# Side-chain swaps in a nanobody against a Microbacterium SRPBCC protein

The surface covered on this target, an SRPBCC family protein from Microbacterium, centers on a helix rich in small side chains. Beside it lie a strand and loops that mix hydrophobic and charged residues. All structures and effects described here come from computation and interface scoring, with no experimental measurement.

Target sequence: MNTYRAERDIQADPATVASIIVNIGELADWNPALIATRTNDRVAILDHPYSVSTRIPGRATLTYVQANADRIVWRLEAGGSVETGEWDLYPRGRETRVVHTMTHGGALFTLMQRAMAPVPTWRLDRLQQRAEARASSTGIS

Starting nanobody: QVQLQESGGGLVQPGGSLRLSCAASGSISDIDKIGWYRQPPGKQREWVATIFRGGFMLYADSVKGRFAISRDNAKNTVYLQMNDLKPEDTAVYYCNARSRRTGSWGQGTQVTVSS

The predicted pose of the binder on its target:
Amino acid sequence: MNTYRAERDIQADPATVASIIVNIGELADWNPALIATRTNDRVAILDHPYSVSTRIPGRATLTYVQANADRIVWRLEAGGSVETGEWDLYPRGRETRVVHTMTHGGALFTLMQRAMAPVPTWRLDRLQQRAEARASSTGIS
Amino acid sequence: QVQLQESGGGLVQPGGSLRLSCAASGSISDIDKIGWYRQPPGKQREWVATIFRGGFMLYADSVKGRFAISRDNAKNTVYLQMNDLKPEDTAVYYCNARSRRTGSWGQGTQVTVSS
Repeated sequence: MNTYRAERDIQADPATVASIIVNIGELADWNPALIATRTNDRVAILDHPYSVSTRIPGRATLTYVQANADRIVWRLEAGGSVETGEWDLYPRGRETRVVHTMTHGGALFTLMQRAMAPVPTWRLDRLQQRAEARASSTGIS
Repeated sequence: QVQLQESGGGLVQPGGSLRLSCAASGSISDIDKIGWYRQPPGKQREWVATIFRGGFMLYADSVKGRFAISRDNAKNTVYLQMNDLKPEDTAVYYCNARSRRTGSWGQGTQVTVSS
């Protein structure tokens, strides 16, 4: 079991940040682990296994298993391996501290661990860019 | 684009309660998120609470445990129940509805908490 963690202070309120994370329809636009999500849903349905495409051959699903208060959690299953993606949101005045924890299980993800280590940082880079662009357009931050 | 109108503001003593309403001109069932923001005197507008279409809710730390956001899709209305009000809650309260790249703001309702 391999765990990867990164954090970032994002100049947007928690609602703006959360809206990007739960937007399963656009998730592949900023999550480098995904090629496509095969849905136009802008707010993911809890416990619904969405079909997704990754660089791993075969069927993959992504399911949001928690989305409340300060925490969003998804489970990505691909190639017999699993990722648990955790997003913890901490309000900090006019910004949000985001902690992303990616936990991998299964043989395939163990073989890929060098390639996976920077993924939380890449996700946070892209999440920050999208969230801060939206916050600028609303005039809140 | 939906039009929003806030109501329910007023003058209240510390420890009191108010319920704000955000009435929409059309259906809110397909709107991705609806939130409350406030602008205290002489300060920038700040986020208060948000309810998403999926039903989950987020709160700013300053109001957590005292405020409750809810929605009634049949009435096209979002509510903010404000309990244990404090002088620092004094502000103009705005609601905001946002889907995709579009959003709407209401005109605001004044809340004044004064001893």

Residues are numbered sequentially along each chain, not by an antibody scheme. Every swap is in the nanobody, and each mutant is built from, and compared with, the best design so far.

## Tyrosine in place of Phe52, valine in place of Leu58

Both positions lie in CDR2. Phe52 rests on the target's helix at Ala15, Ala18 and Ser19, while Leu58 touches target Pro14 and Ala69. The modelled interface deteriorates. No reliable pose emerges, so neither the added hydroxyl nor the shorter side chain can be singled out.

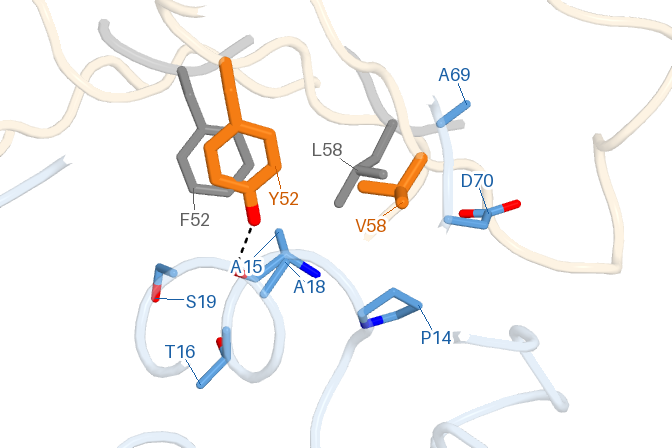
Tyr52 and Val58 near target Pro14, Ala15 and Ser19, with old side chains gray, new ones orange and target residues blue. Throughout, dashed lines are the polar contacts of just the one model drawn; the text goes by what most predictions agree on, which may be fewer bonds.

## Isoleucine in place of Phe56, phenylalanine in place of Leu58

Phe56, also in CDR2, lies against target Val22 and Ala67, and Leu58 against target Pro14 and Ala69. This mutant is inferior by the score. Its placement is uncertain, and contacts cannot explain the result.

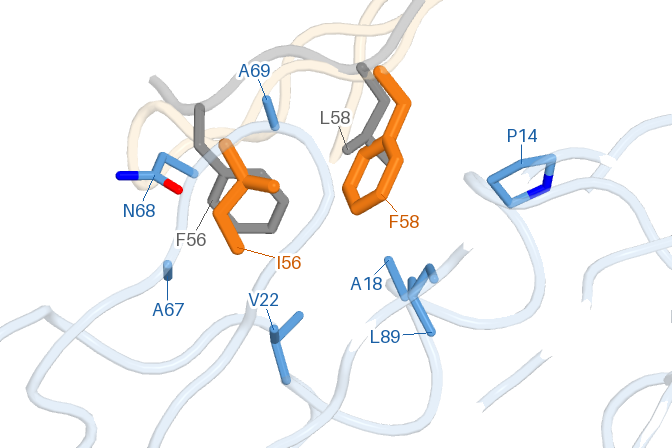
Ile56 and Phe58 with target Pro14, Val22, Ala67 and Ala69.

## Glycine in place of Phe56, threonine in place of Arg98

These swaps remove the ring that meets target Val22 and Ala67 and shorten a CDR3 residue that meets target Thr138. The mutant is predicted to bind worse, so the starting design stays. There is no dependable pose, though lost packing at either site is a plausible cause.

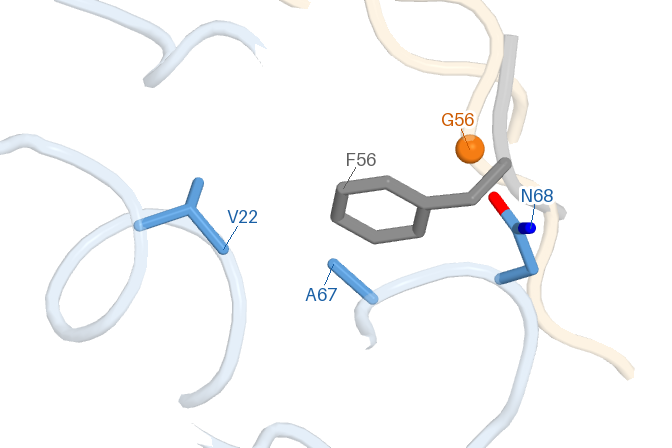
Gly56 with target Val22, Ala67 and Asn68.

## Leucine in place of Phe56, lysine in place of Arg100

Phe56 covers target Val22 and Ala67, while Arg100 in CDR3 presses against target Arg42, a like charge. The modelled interface improves greatly, and both swaps are carried forward.

Leu56 sits on target Ala67, Asn68 and Ile72, and Lys100 still touches Arg42 without the close approach of charges. The nanobody's Leu58 gains target Asp70, although its Lys33 loses packing on Ser19 and its Met57 loses a backbone hydrogen bond to Ala69. A better fit against the strand, less repulsion, or both may be responsible.

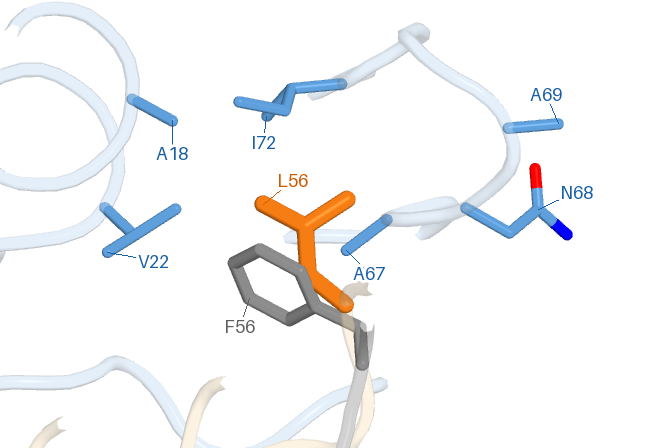
Leu56 with target Ala67, Asn68 and Ile72.

## Isoleucine in place of Phe52, asparagine in place of Ser99

Phe52 now spans target Ala15, Ala18, Ser19 and Val22, whereas Ser99 in CDR3 only grazes target Arg42. Predicted binding is much worse, and no trustworthy pose results. Isoleucine may cover the helix less well than a flat ring, but Asn99 could also contribute.

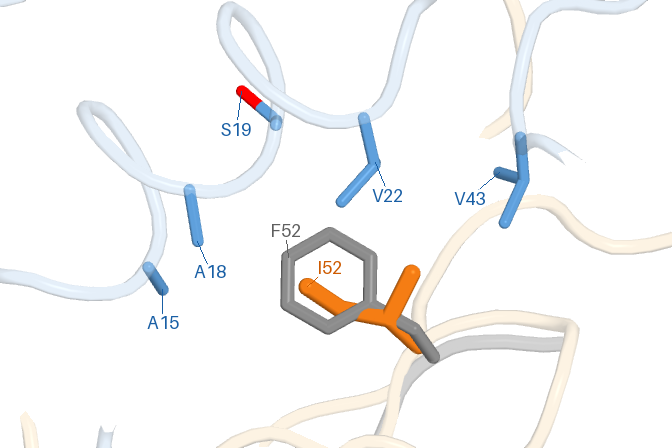
Ile52, laid onto the earlier design's pose, with target Ala15, Ala18, Ser19 and Val22.

## Threonine in place of Ser99

This swap adds a methyl group to a residue that just brushes target Arg42. The modelled interface is essentially unchanged, and serine stays. Thr99 makes no lasting target contact, which suggests a peripheral position.

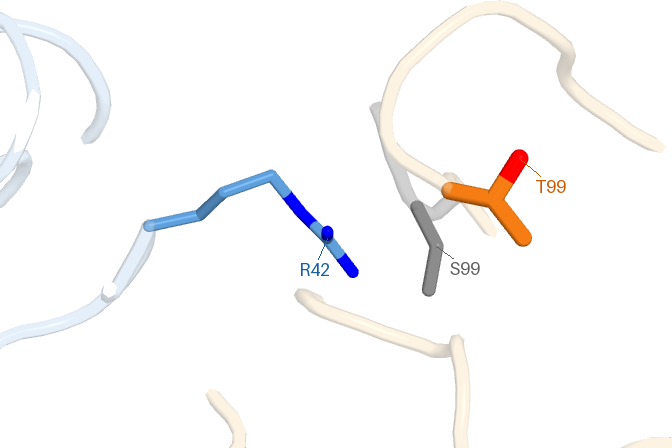
Thr99 with target Arg42.

## Tyrosine in place of both Asp30 and Leu58

Asp30 in CDR1 now scarcely reaches target Arg42, and Leu58 lies on target Pro14 and Asp70. By the score, the mutant is far inferior. Its pose is unresolved, but every replacement of Leu58 has accompanied a setback, hinting at a site suited to leucine's size.

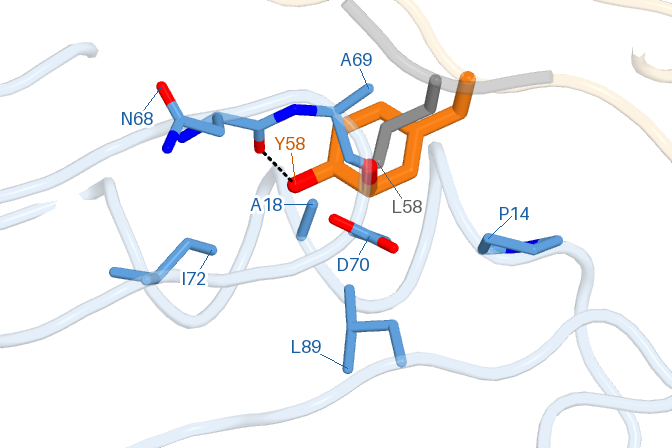
Tyr58 with target Pro14, Ala69 and Asp70.

## Asparagine in place of Thr50

Thr50 in CDR2 touches target Ala15. With this single swap, the modelled interface deteriorates sharply. Asn50 still reaches Ala15, but the nanobody's Leu58 loses target Asp70 and its Asp61 loses target Pro91. A polar amide probably suits alanine's methyl group poorly and shifts the neighboring contacts.

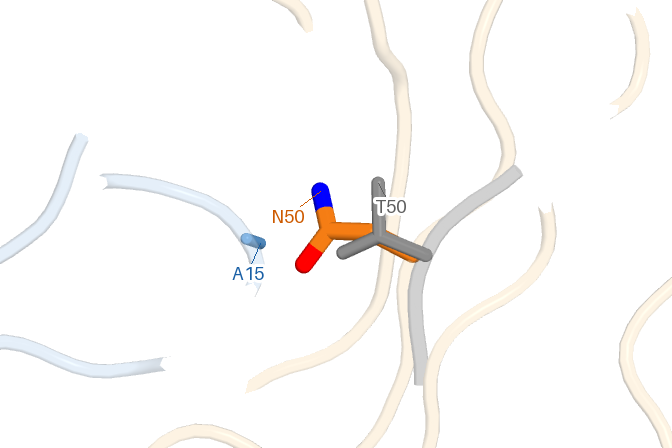
Asn50 with target Ala15.

## Serine in place of Asp30, arginine in place of Lys33

Both CDR1 residues make only faint contact, Asp30 with target Arg42 and Lys33 with target Ala15, Thr16 and Ser19. The mutant is predicted to bind better and becomes the best design so far. Ser30 remains marginal, while Arg33 settles against Ser19. Arginine's reach may help, though the two swaps are never separated.

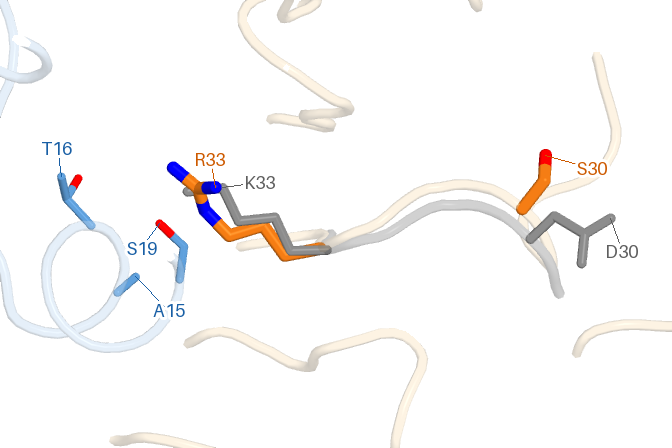
Arg33 and Ser30, shown with target Ala15, Thr16 and Ser19.

## Tyrosine in place of Leu56

Leu56 rests on target Ala67, Asn68 and Ile72. The tyrosine mutant is markedly inferior by the score.

Tyr56 touches target Val22, Val43, Leu46 and Ala67 and hydrogen-bonds to the backbone of Ala44. However, it leaves Asn68 and Ile72, and the nanobody's Phe52 trades target Ala15 for Val43. The ring seems to displace useful packing, so added contacts need not mean a better fit.

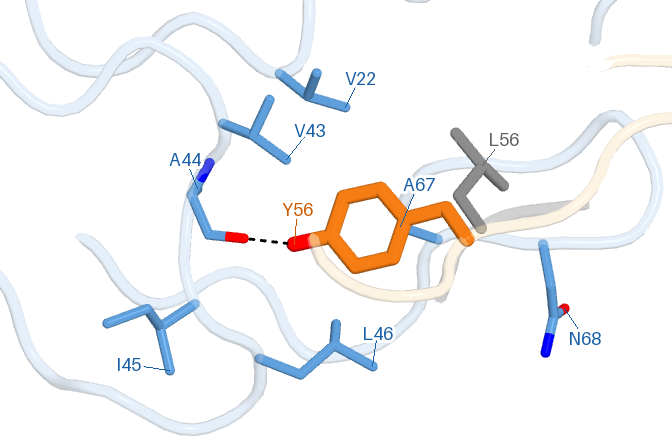
Tyr56 with target Val22, Val43, Ala44, Leu46 and Ala67.

## Tyrosine in place of Phe52, threonine in place of Tyr59

Phe52 covers the target's helix from Ala15 to Val22, and Tyr59 in CDR2 lightly touches target Pro91. Predicted binding worsens.

Tyr52 hydrogen-bonds to the backbone of Ala15 and keeps Ser19, but gives up Ala18 and Val22. Thr59 skims target Asp70, and the nanobody's Asp61 comes close to that like charge. Lost hydrophobic packing or new repulsion could outweigh the bond.

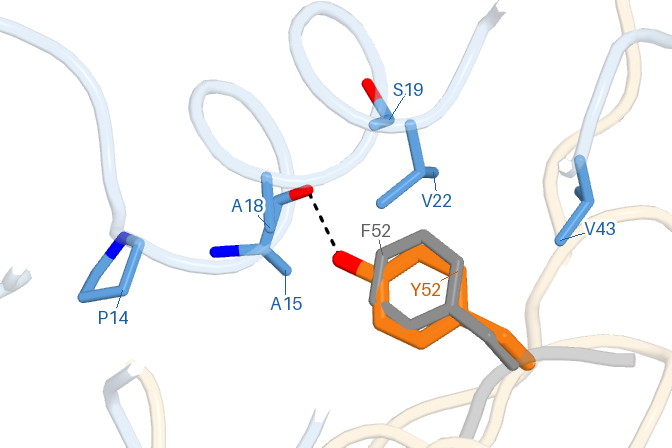
Tyr52 with target Ala15, Ala18, Ser19 and Val22.

## Asparagine in place of Gly54

Gly54 in CDR2 has no side chain and hardly touches target Val43. The mutant is far superior by the score, and the swap is kept.

Asn54 lies against Val43 and hydrogen-bonds to the backbone of target Ala44. It probably fills empty space while satisfying a polar backbone group. The gain comes even though the nanobody's Gln44 loses its hydrogen bond to target Arg94 and its Leu56 loses target Asn68.

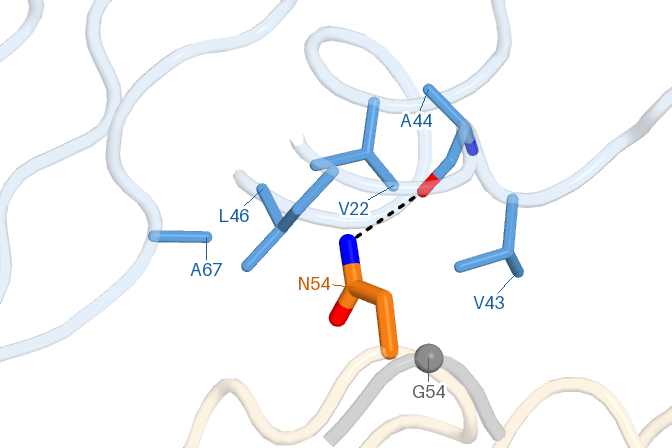
Asn54 with target Val43 and Ala44.

## Glycine in place of Asp32, alanine in place of Gly55

Asp32 in CDR1 forms a salt bridge with target Arg42 and touches Val43, while Gly55 in CDR2 grazes target Ala67. The modelled interface deteriorates badly, with no convincing pose. Losing the salt bridge is a likely cause, but alanine might also strain the CDR2 turn.

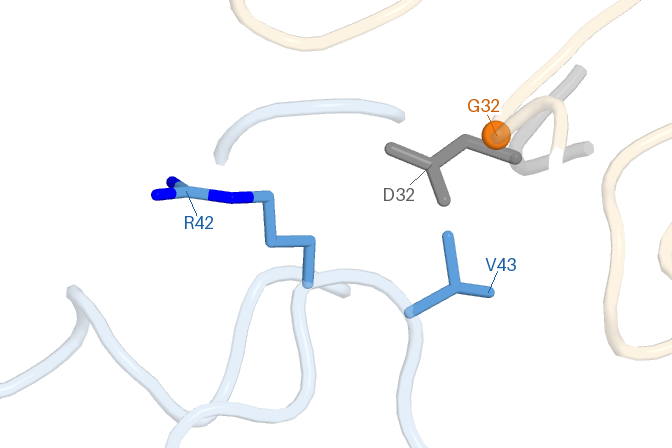
Gly32 with target Arg42 and Val43.

## Serine in place of Asn54, histidine in place of Tyr59

Asn54 engages target Val43 and the Ala44 backbone, and Tyr59 just reaches target Pro91. This mutant is predicted to bind much worse. Ser54 only brushes Val43 and Ala44, without the hydrogen bond, while His59 stays marginal. Serine appears too short, consistent with the result for glycine, although histidine may play a part.

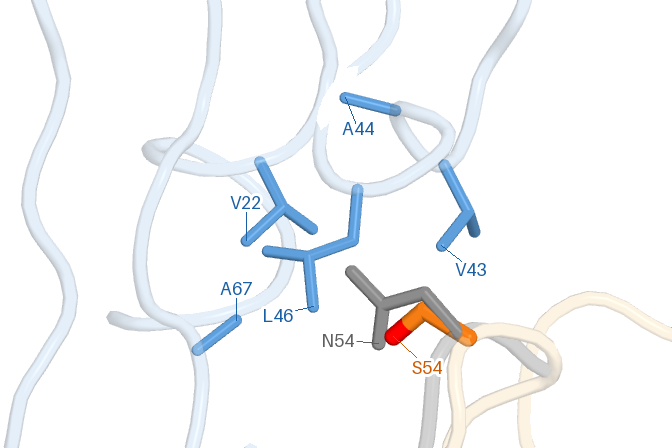
Ser54 with target Val43 and Ala44.

## Arginine in place of Leu56, lysine in place of Arg101

Leu56 contacts target Ala67 and Ile72, and Arg101 in CDR3 sits near the like charges of target Arg130 and Arg134. The score ranks the mutant far inferior, and its pose is uncertain. Arginine plausibly suits the hydrophobic patch poorly, and lysine leaves position 101 positive.

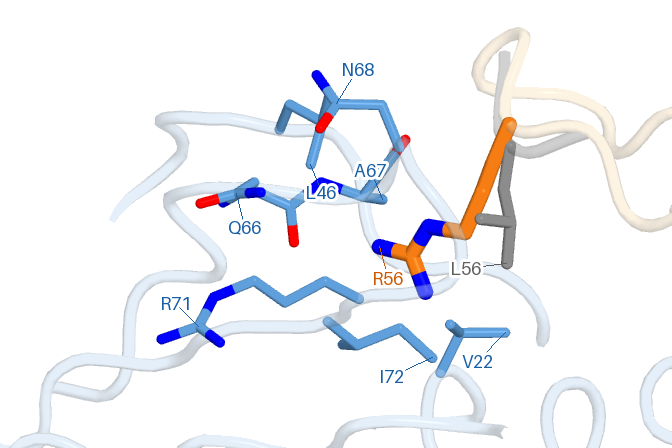
Arg56, laid onto the earlier design's pose, with target Val22, Ala67 and Ile72.

## The resulting design

The best design overall carries Ser30, Arg33, Asn54, Leu56 and Lys100. Its interface is modelled with confidence, and it is predicted to bind far better than the starting nanobody.

Its sequence: QVQLQESGGGLVQPGGSLRLSCAASGSISSIDRIGWYRQPPGKQREWVATIFRNGLMLYADSVKGRFAISRDNAKNTVYLQMNDLKPEDTAVYYCNARSKRTGSWGQGTQVTVSS

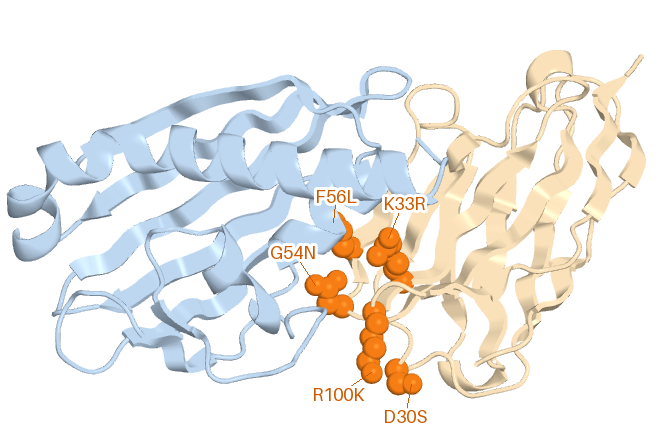
The whole final complex, target pale blue and nanobody pale orange, with side chains that differ from the start as orange spheres.

## What this target wants

The predictions favor close, largely hydrophobic packing from CDR2: Thr50 and Phe52 on the target's helix, Leu56 on target Ala67 and Ile72, and Leu58 on target Pro14 and Asp70. Single swaps support threonine over asparagine at 50, leucine over tyrosine at 56, and asparagine over glycine at 54, where it bonds to the target's Ala44 backbone. Support for Phe52 and Leu58 rests on paired swaps.

Around this core, the models favor keeping Asp32 opposite target Arg42, along with the pair Ser30 and Arg33, and Lys100 alongside Leu56. The framework adds unvaried contacts, including Trp47 on target Asp13, Pro14 and Ala15, and Lys64 in a salt bridge with target Asp70.

The predictions argue against an amide at 50, rings at 56 or 58, a positive charge at 56, and very small residues at 32 or 54. They also discourage gaining a hydrogen bond at the cost of existing packing.